# Mutations at the interface of a nanobody and a DUF5753 domain

The target was a DUF5753 domain-containing protein from Streptosporangiaceae, with the sequence: MAVLHPRRVAWEGARIFVVAAKSDAYPWLSENVGHYLGIMYQLQLSETRLRLQAETGAAAAETAYEEVGAWRARLDDLLDTHPGTASILTQLITETTARLP

The starting binder was a nanobody of 126 residues: QVQLVESGGGLVQAGGSLRLSCAASGRTISKYPMGWFRQAPGKEREIVGAISSSGAVTYYADSVRGRVTISRDYAQNTVYLQMNSLKPEDTAVYYCAANVNIFGSYSYEPSASDYWGQGTQVTVSS

Predicted structure:
């Protein structure tokens, strides 16, 4: 299995977290983010979901774009300080993707 | 990188109140979730509470729920922990942290300088 560069893992994680935040995968992702990444990431994902649910149409797309950028920054910083979480984050991306339509 | 400095700790009698501050410098913390943690001697660092980047979502540990409030001042790049009805078991060094993953006794590195402060001592006498 190829090991992704931390910045690619952060970018993919950011995209998947935002896509999944408003999907049927959210309860699973929220629980596993809390378990493996901790409560600070879990409550931040909850905020992402709230922001996306508050918007419709073009505003929702714009909010999603903003949230991906913010998540990329958060995950880049996580991987800079705790590079060992790259494998866990990769697994979350894989499992979450499998739960999306 | 970010530097966090906690302040506001001290000696207080049981039932009293303290307000801790966590000032950030180096870069803004507005995009990050922030947390307050504490560590008593011989015990592991534990979460006290956390606040989302916008402040809309908060979490508080059961041991402090109802007695503490986390808030943010984006203009001052600062996070606060208001603690009321303090008990002797609240005695600990209190740390703020930005965007850390920490869970149980297997926290990766609670003293990593980029995202943890040096801590402020809170001592609650009976």
């Amino acid at each position: 299995m190829a090991v992704l560069h931390p910045r690619r893992v952060a970018w993919e994680g950011a995209r998947i977290f935002v896509v999944a935040a408003k999907s049927d995968a959210y309860p699973w992702l929220s629980e596993n983010v809390g378990h493996y990444l901790g409560i600070m990431y879990q409550l931040q994902l909850s905020e992402t979901r709230l922001r996306l649910q508050a918007e419709t149409g073009a505003a929702a797309a714009e909010t999603a774009y903003e949230e991906v950028g913010a998540w990329r920054a958060r995950l880049d910083d996580l991987l800079d300080t705790h590079p060992g979480t790259a494998s866990i984050l990769t697994q979350l991306i894989t499992e979450t993707t499998a739960r999306l339509p | 990188q970010v530097q966090l400095v906690e302040s506001g700790g001290g000696l207080v009698q049981a039932g009293g109140s303290l307000r801790l501050s966590c000032a950030a410098s180096g870069r803004t913390i507005s995009k990050y979730p922030m947390g307050w943690f504490r560590q008593a001697p011989g015990k592991e660092r534990e979460i006290v509470g956390a606040i989302s980047s916008s402040g809309a979502v908060t979490y508080y540990a059961d041991s402090v729920r109802g007695r503490v409030t986390i808030s943010r001042d984006y203009a001052q790049n600062t996070v606060y922990l208001q603690m009321n009805s303090l008990k002797p078991e609240d005695t600990a060094v209190y740390y703020c942290a930005a965007n850390v993953n920490i869970f149980g006794s297997y926290s990766y590195e609670p003293s990593a300088s980029d995202y943890w402060g040096q801590g402020t001592q809170v001592t609650v006498s009976s």

Numbering runs sequentially along each chain, not by an antibody scheme. All structures and binding effects here were computed, and none was measured.

The site was mostly helical. The binder's CDR1 met target M40, R74 and D77, its CDR2 lay against I39, L43, Q44 and E47, and its CDR3 reached Y36, L37, M40, Y41 and L78. Each round made one mutation in the working design, meaning the best design up to that point.

## The CDR2 turn

Round 1 changed G to K at position 55, where the binder's glycine only grazed target E47. After this mutation, the binder was predicted to hold the target more loosely than the starting design did. The lysine formed no salt bridge with E47, although binder D114 gained a hydrogen bond to target H82. The contacts did not explain the loss, but the turn may need glycine's backbone freedom.

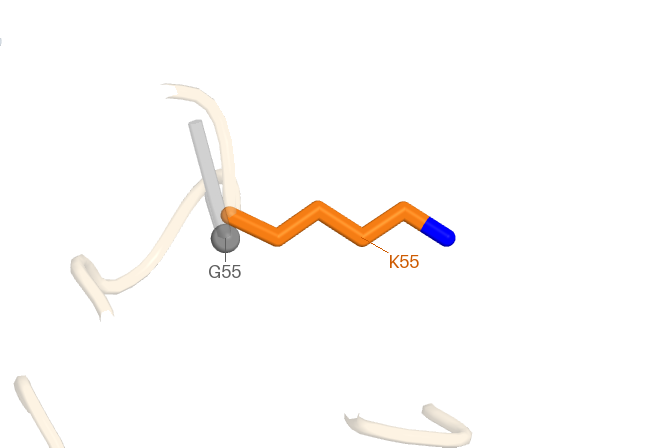
G to K at position 55, with the old side chain in gray and the new in orange; target residues, blue in these close-ups, were too distant to be drawn here. These views use one predicted model apiece and draw its polar contacts as dashes; the description keeps to bonds found in a majority of the models.

Round 2 changed A to E at position 56, another residue in marginal contact with target E47. This variant was modelled as binding less tightly. The new carboxylate sat near that of E47, and repulsion probably disturbed the fit. Binder V57 gained contact with target S46, but CDR1 lost its salt bridge to target D77 and its hold on R74.

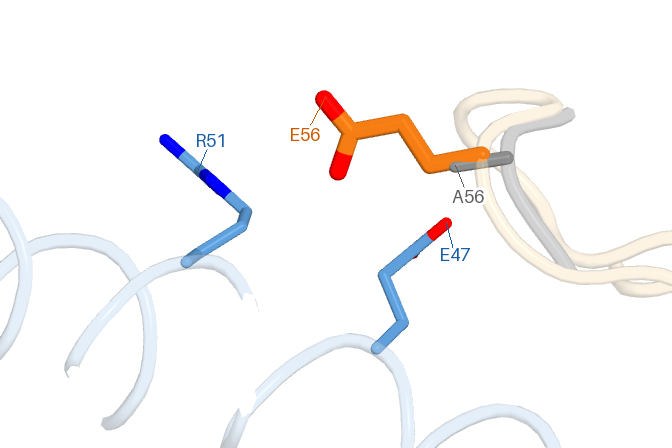
A to E at position 56, with target E47 and R51.

## The edge of CDR3

Round 3 changed D to Y at position 114, where the aspartate scarcely reached target T81. The mutation made little difference to predicted binding and was not kept. The tyrosine packed against T81, but this peripheral contact apparently added little.

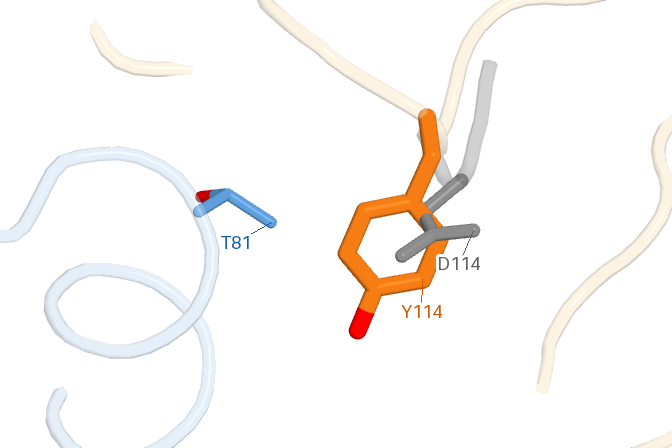
D to Y at position 114, with target T81.

## CDR1 and CDR2 around target M40, Q44 and E47

Round 4 changed S to P at position 53. The serine hydrogen-bonded to target Q44, E47 and R74, and its backbone also bonded to Q44. The prediction was a large reduction in binding, and the variant could not be placed reliably on the target. Proline has neither a hydroxyl nor a backbone NH, so it probably could not sustain this network.

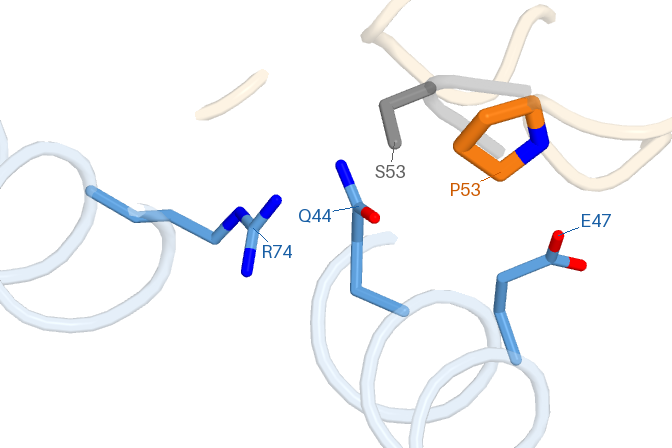
S to P at position 53, with target Q44, E47 and R74.

Round 5 changed P to W at position 33, where the proline rested on target M40. With tryptophan, the binder was expected to hold the target far more loosely than the working design did. No dependable bound structure emerged. The indole was plausibly too large for the space.

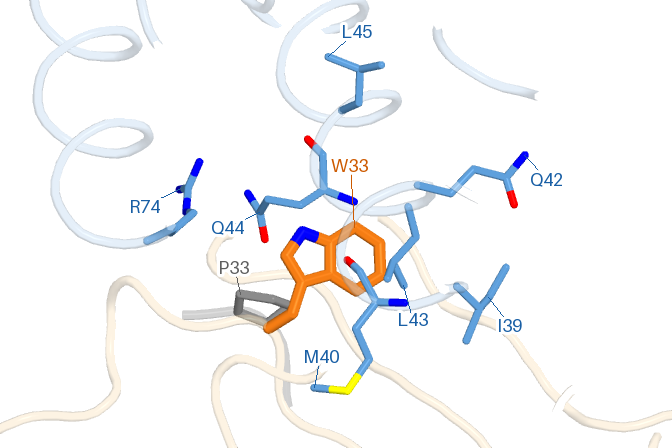
P to W at position 33, laid onto the earlier design's pose, with target residues including M40, L43, Q44 and R74.

Round 6 changed the same M40-contacting residue, P to V at position 33. This variant was predicted to bind much less tightly. Valine still packed against M40, and the only contact lost was between binder Y32 and target R74. That hardly accounted for so large a drop, which suggested that proline's ring also set the shape of CDR1.

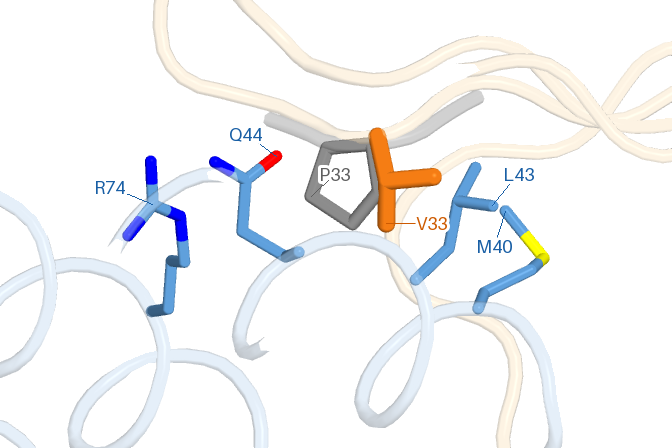
P to V at position 33, with target M40, L43, Q44 and R74.

Round 7 changed S to R at position 53, replacing the hydroxyl that bonded to target Q44, E47 and R74. The mutation made computed binding weaker. Arginine kept the backbone bond to Q44 and formed a salt bridge with target E67, but it lay close to the positive R51 and R74. Binder V57 gained contact with target S46, while CDR1 lost its R74 contacts and its D77 salt bridge. The new ion pair apparently did not offset the repulsion and lost bonds.

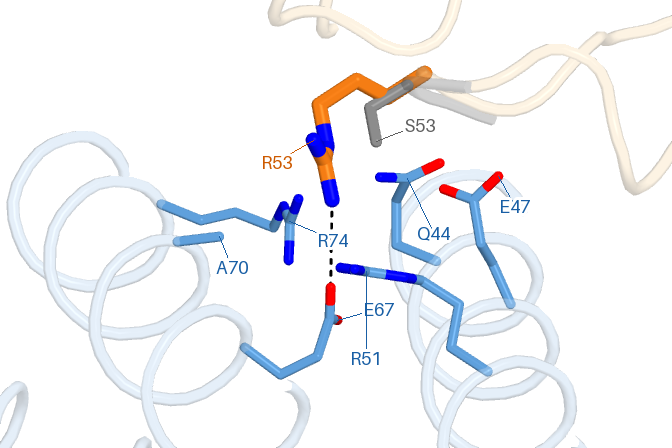
S to R at position 53, with target Q44, E47, R51, E67 and R74.

Round 8 changed S to G at position 54, where the serine bonded to target E47 through both side chain and backbone. The prediction was a large enhancement of binding, and this variant became the working design. G54 kept the backbone bond, binder G55 and A56 each added their own to E47, and A56 also packed against it. Glycine probably let the turn adopt a shape in which successive backbone NH groups cradled the carboxylate, more than repaying the lost hydroxyl.

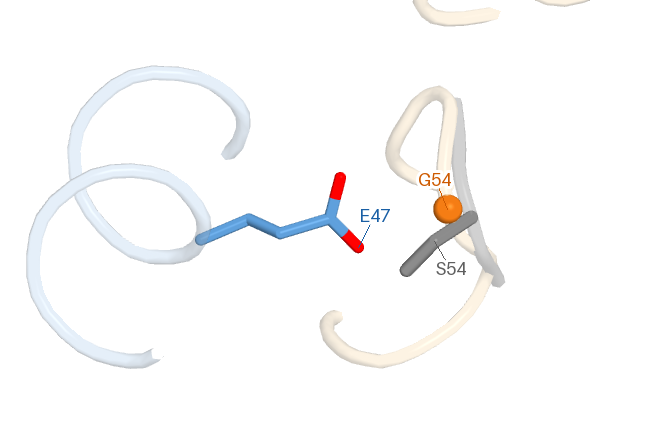
S to G at position 54, with target E47.

## CDR3 against target L37 and L78

Round 9 changed N to Y at position 101, where the asparagine lay against target L37 and L78. After this mutation, the binder was predicted to hold the target more tightly, and Y101 joined G54 in the working design. The ring kept both leucine contacts and reached target H82 and T85. Next to it, binder I102 gained backbone-to-backbone hydrogen bonds with target L37 and G38. An aromatic ring likely filled this largely nonpolar patch better than a small amide and helped seat the loop.

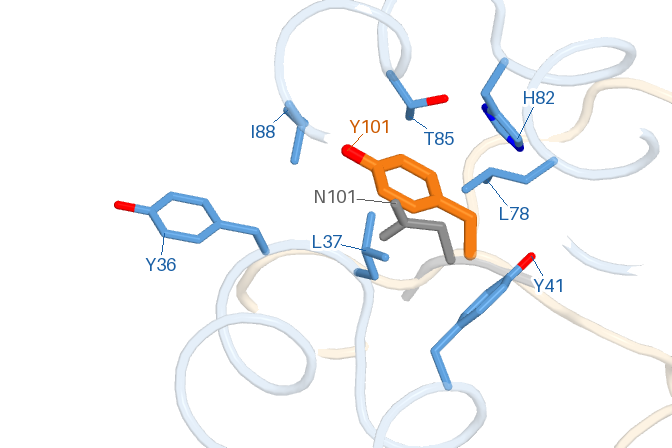
N to Y at position 101, with target residues including L37, L78, H82 and T85.

## CDR1 and CDR2 along the Q44 helix

Round 10 changed S to R at position 52, where the serine packed against target E47 and hydrogen-bonded to it. This variant was modelled as binding far less tightly, with no trustworthy placement on the target. Although its charge complemented E47, arginine probably had no room between the loop and the helix.

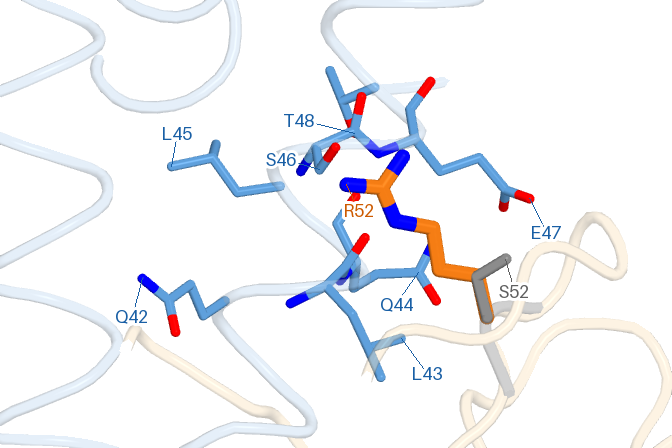
S to R at position 52, laid onto the earlier design's pose, with target residues including L43, Q44 and E47.

Round 11 changed P to E at position 33, whose proline by now touched both target M40 and Q44. The mutation made predicted binding much weaker and left the bound arrangement uncertain. Besides losing the proline ring, the variant would probably have had to bury a charge against methionine.

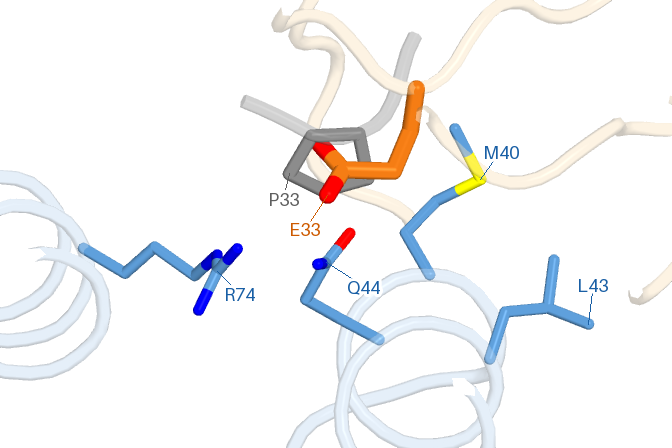
P to E at position 33, with target M40, L43, Q44 and R74.

Round 12 changed S to D at position 53, where the serine still linked target Q44, E47 and R74. The prediction was reduced binding. Aspartate stayed bonded to Q44 and formed salt bridges with target R51 and R74, but it sat close to the negative E47. Binder S52 gained contact with target L43, while K31 and Y32 lost their hold on R74 and Y32 its bond to D77. With both charges nearby on the target, a small neutral hydroxyl seemed to fit better than either a positive or a negative side chain.

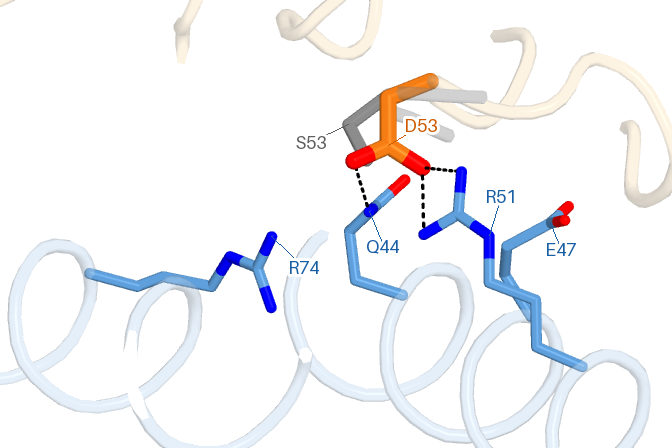
S to D at position 53, with target Q44, E47, R51 and R74.

## The aromatic contact in CDR3

Round 13 changed Y to F at position 101, where the tyrosine touched target L37, L78, H82 and T85. With phenylalanine, the binder was expected to hold the target about as tightly as the working design did, so tyrosine stayed. Phenylalanine kept all those contacts and also reached target I88. The benefit at this position therefore appeared to come from the ring and not the hydroxyl.

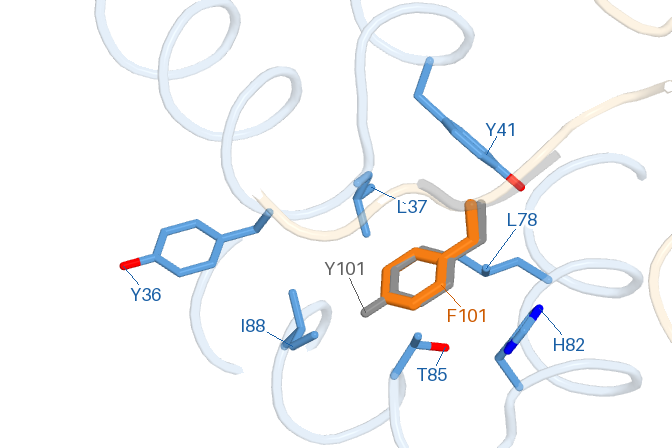
Y to F at position 101, with target residues including L37, L78, H82, T85 and I88.

## The surface around target M40 and L43

Round 14 changed G to V at position 35, where the binder's glycine lightly brushed target M40. This variant was predicted to bind less tightly. Valine packed against M40 and binder Y101 gained contact with target Y41, but K31 and Y32 let go of target R74, and Y32 lost its bond to D77. The added bulk probably nudged CDR1 away from these partners.

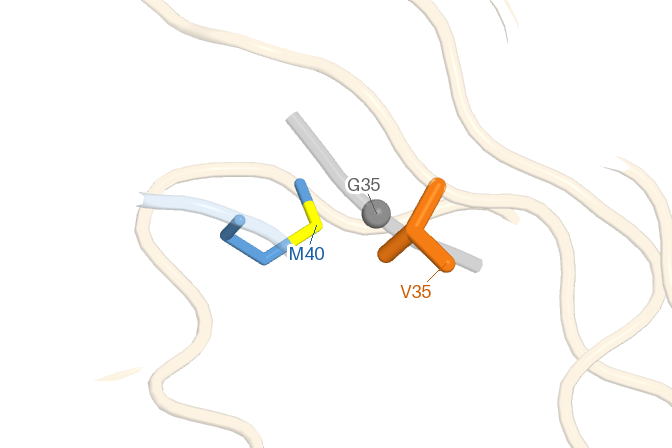
G to V at position 35, with target M40.

Round 15 repeated P to W at position 33, now alongside G54 and Y101, with the proline lying against target M40 and Q44. The mutation made modelled binding far weaker. This time a bound structure was obtained, with tryptophan against target M40, Y41 and Q44. Binder A50, S52 and Y101 also gained contacts, but the same R74 and D77 interactions were lost as in round 14. The extra packing evidently could not replace proline's fit.

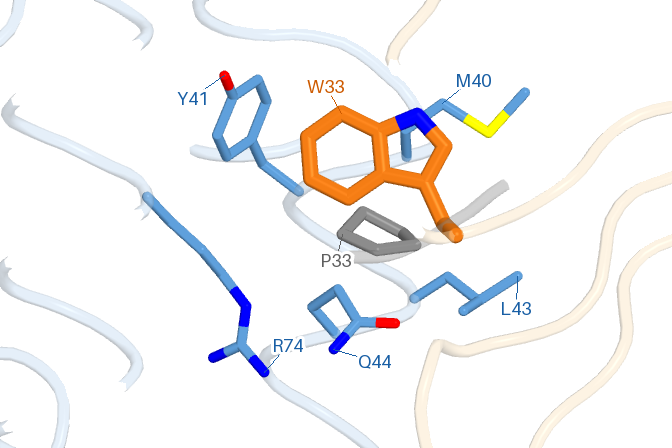
P to W at position 33, with target M40, Y41, L43, Q44 and R74.

Round 16 changed V to N at position 57, where the valine packed against target L43, S46 and E47. The prediction was reduced binding. Asparagine still touched L43 and hydrogen-bonded to its backbone and to S46, but no longer packed against S46 or E47. The new bonds probably did not repay the cost of stripping water from an amide and giving up nonpolar contact.

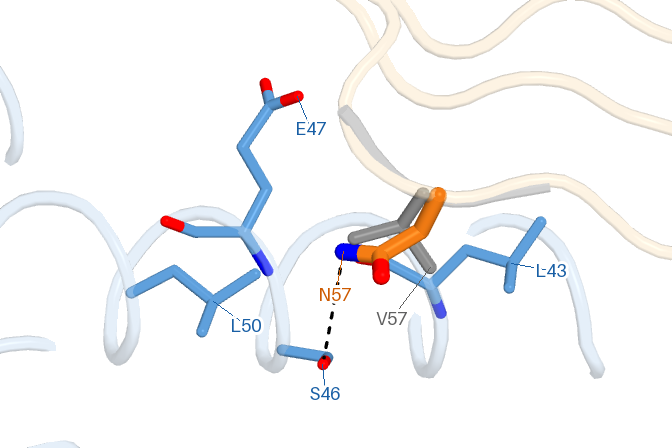
V to N at position 57, with target L43, S46, E47 and L50.

Round 17 changed G to N at position 35, again replacing the glycine at the fringe of target M40. After this mutation, the binder was predicted to hold the target more loosely than the working design did. Asparagine itself hardly touched M40, and the binder shifted on the target. Binder A50 and Y101 gained contact with M40 and S52 with L43, while K31 and Y32 again lost their R74 and D77 interactions. As polar and nonpolar replacements shared this loss, limited space was the likely cause.

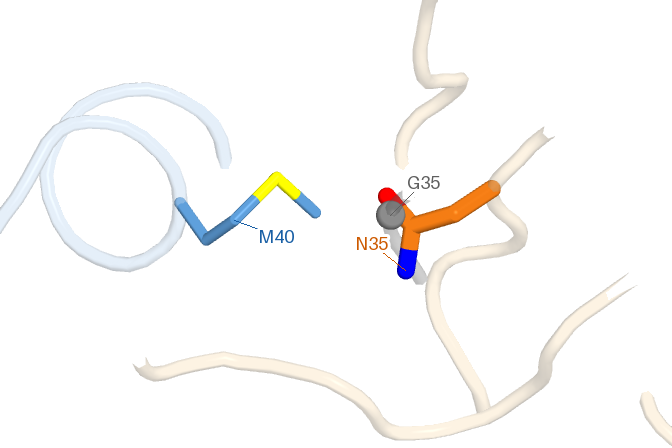
G to N at position 35, with target M40.

## What the predictions favored

The best design carried S to G at position 54 and N to Y at position 101. Its interface was modelled with confidence, and it was predicted to bind far more tightly than the starting design.

Its sequence was: QVQLVESGGGLVQAGGSLRLSCAASGRTISKYPMGWFRQAPGKEREIVGAISSGGAVTYYADSVRGRVTISRDYAQNTVYLQMNSLKPEDTAVYYCAANVYIFGSYSYEPSASDYWGQGTQVTVSS

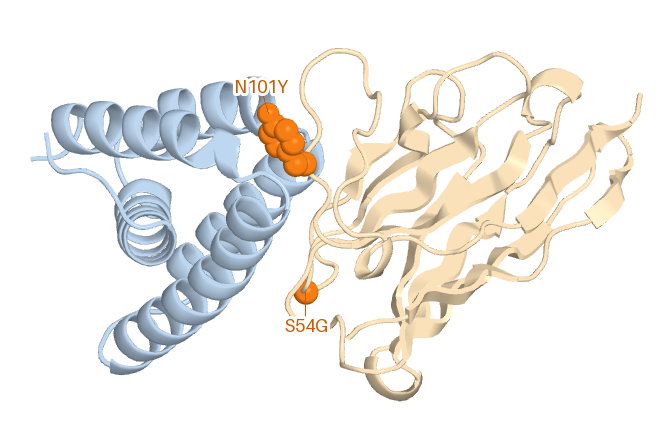
The whole final complex, with the target in pale blue, the binder in pale orange and the side chains that differ from the start as orange spheres.

At target E47, the predictions favored a compact CDR2 turn offering backbone hydrogen bonds, with glycines at binder positions 54 and 55 and alanine at 56. They favored small, neutral serines at 52 and 53, the latter linking target Q44, E47 and R74, and a nonpolar valine at 57 against target L43. The patch formed by target L37, L78, H82 and T85 suited an aromatic ring at binder position 101, with tyrosine and phenylalanine about equal.

Near target M40, the predictions favored proline at binder position 33 and glycine at 35. They disfavored added bulk there, proline at 53, and charged residues in the CDR2 turn, even those that formed salt bridges. Many weaker variants gained contacts locally while loosening those of binder R27, K31 or Y32, so the predictions favored leaving CDR1's hold on target R74 and D77 undisturbed.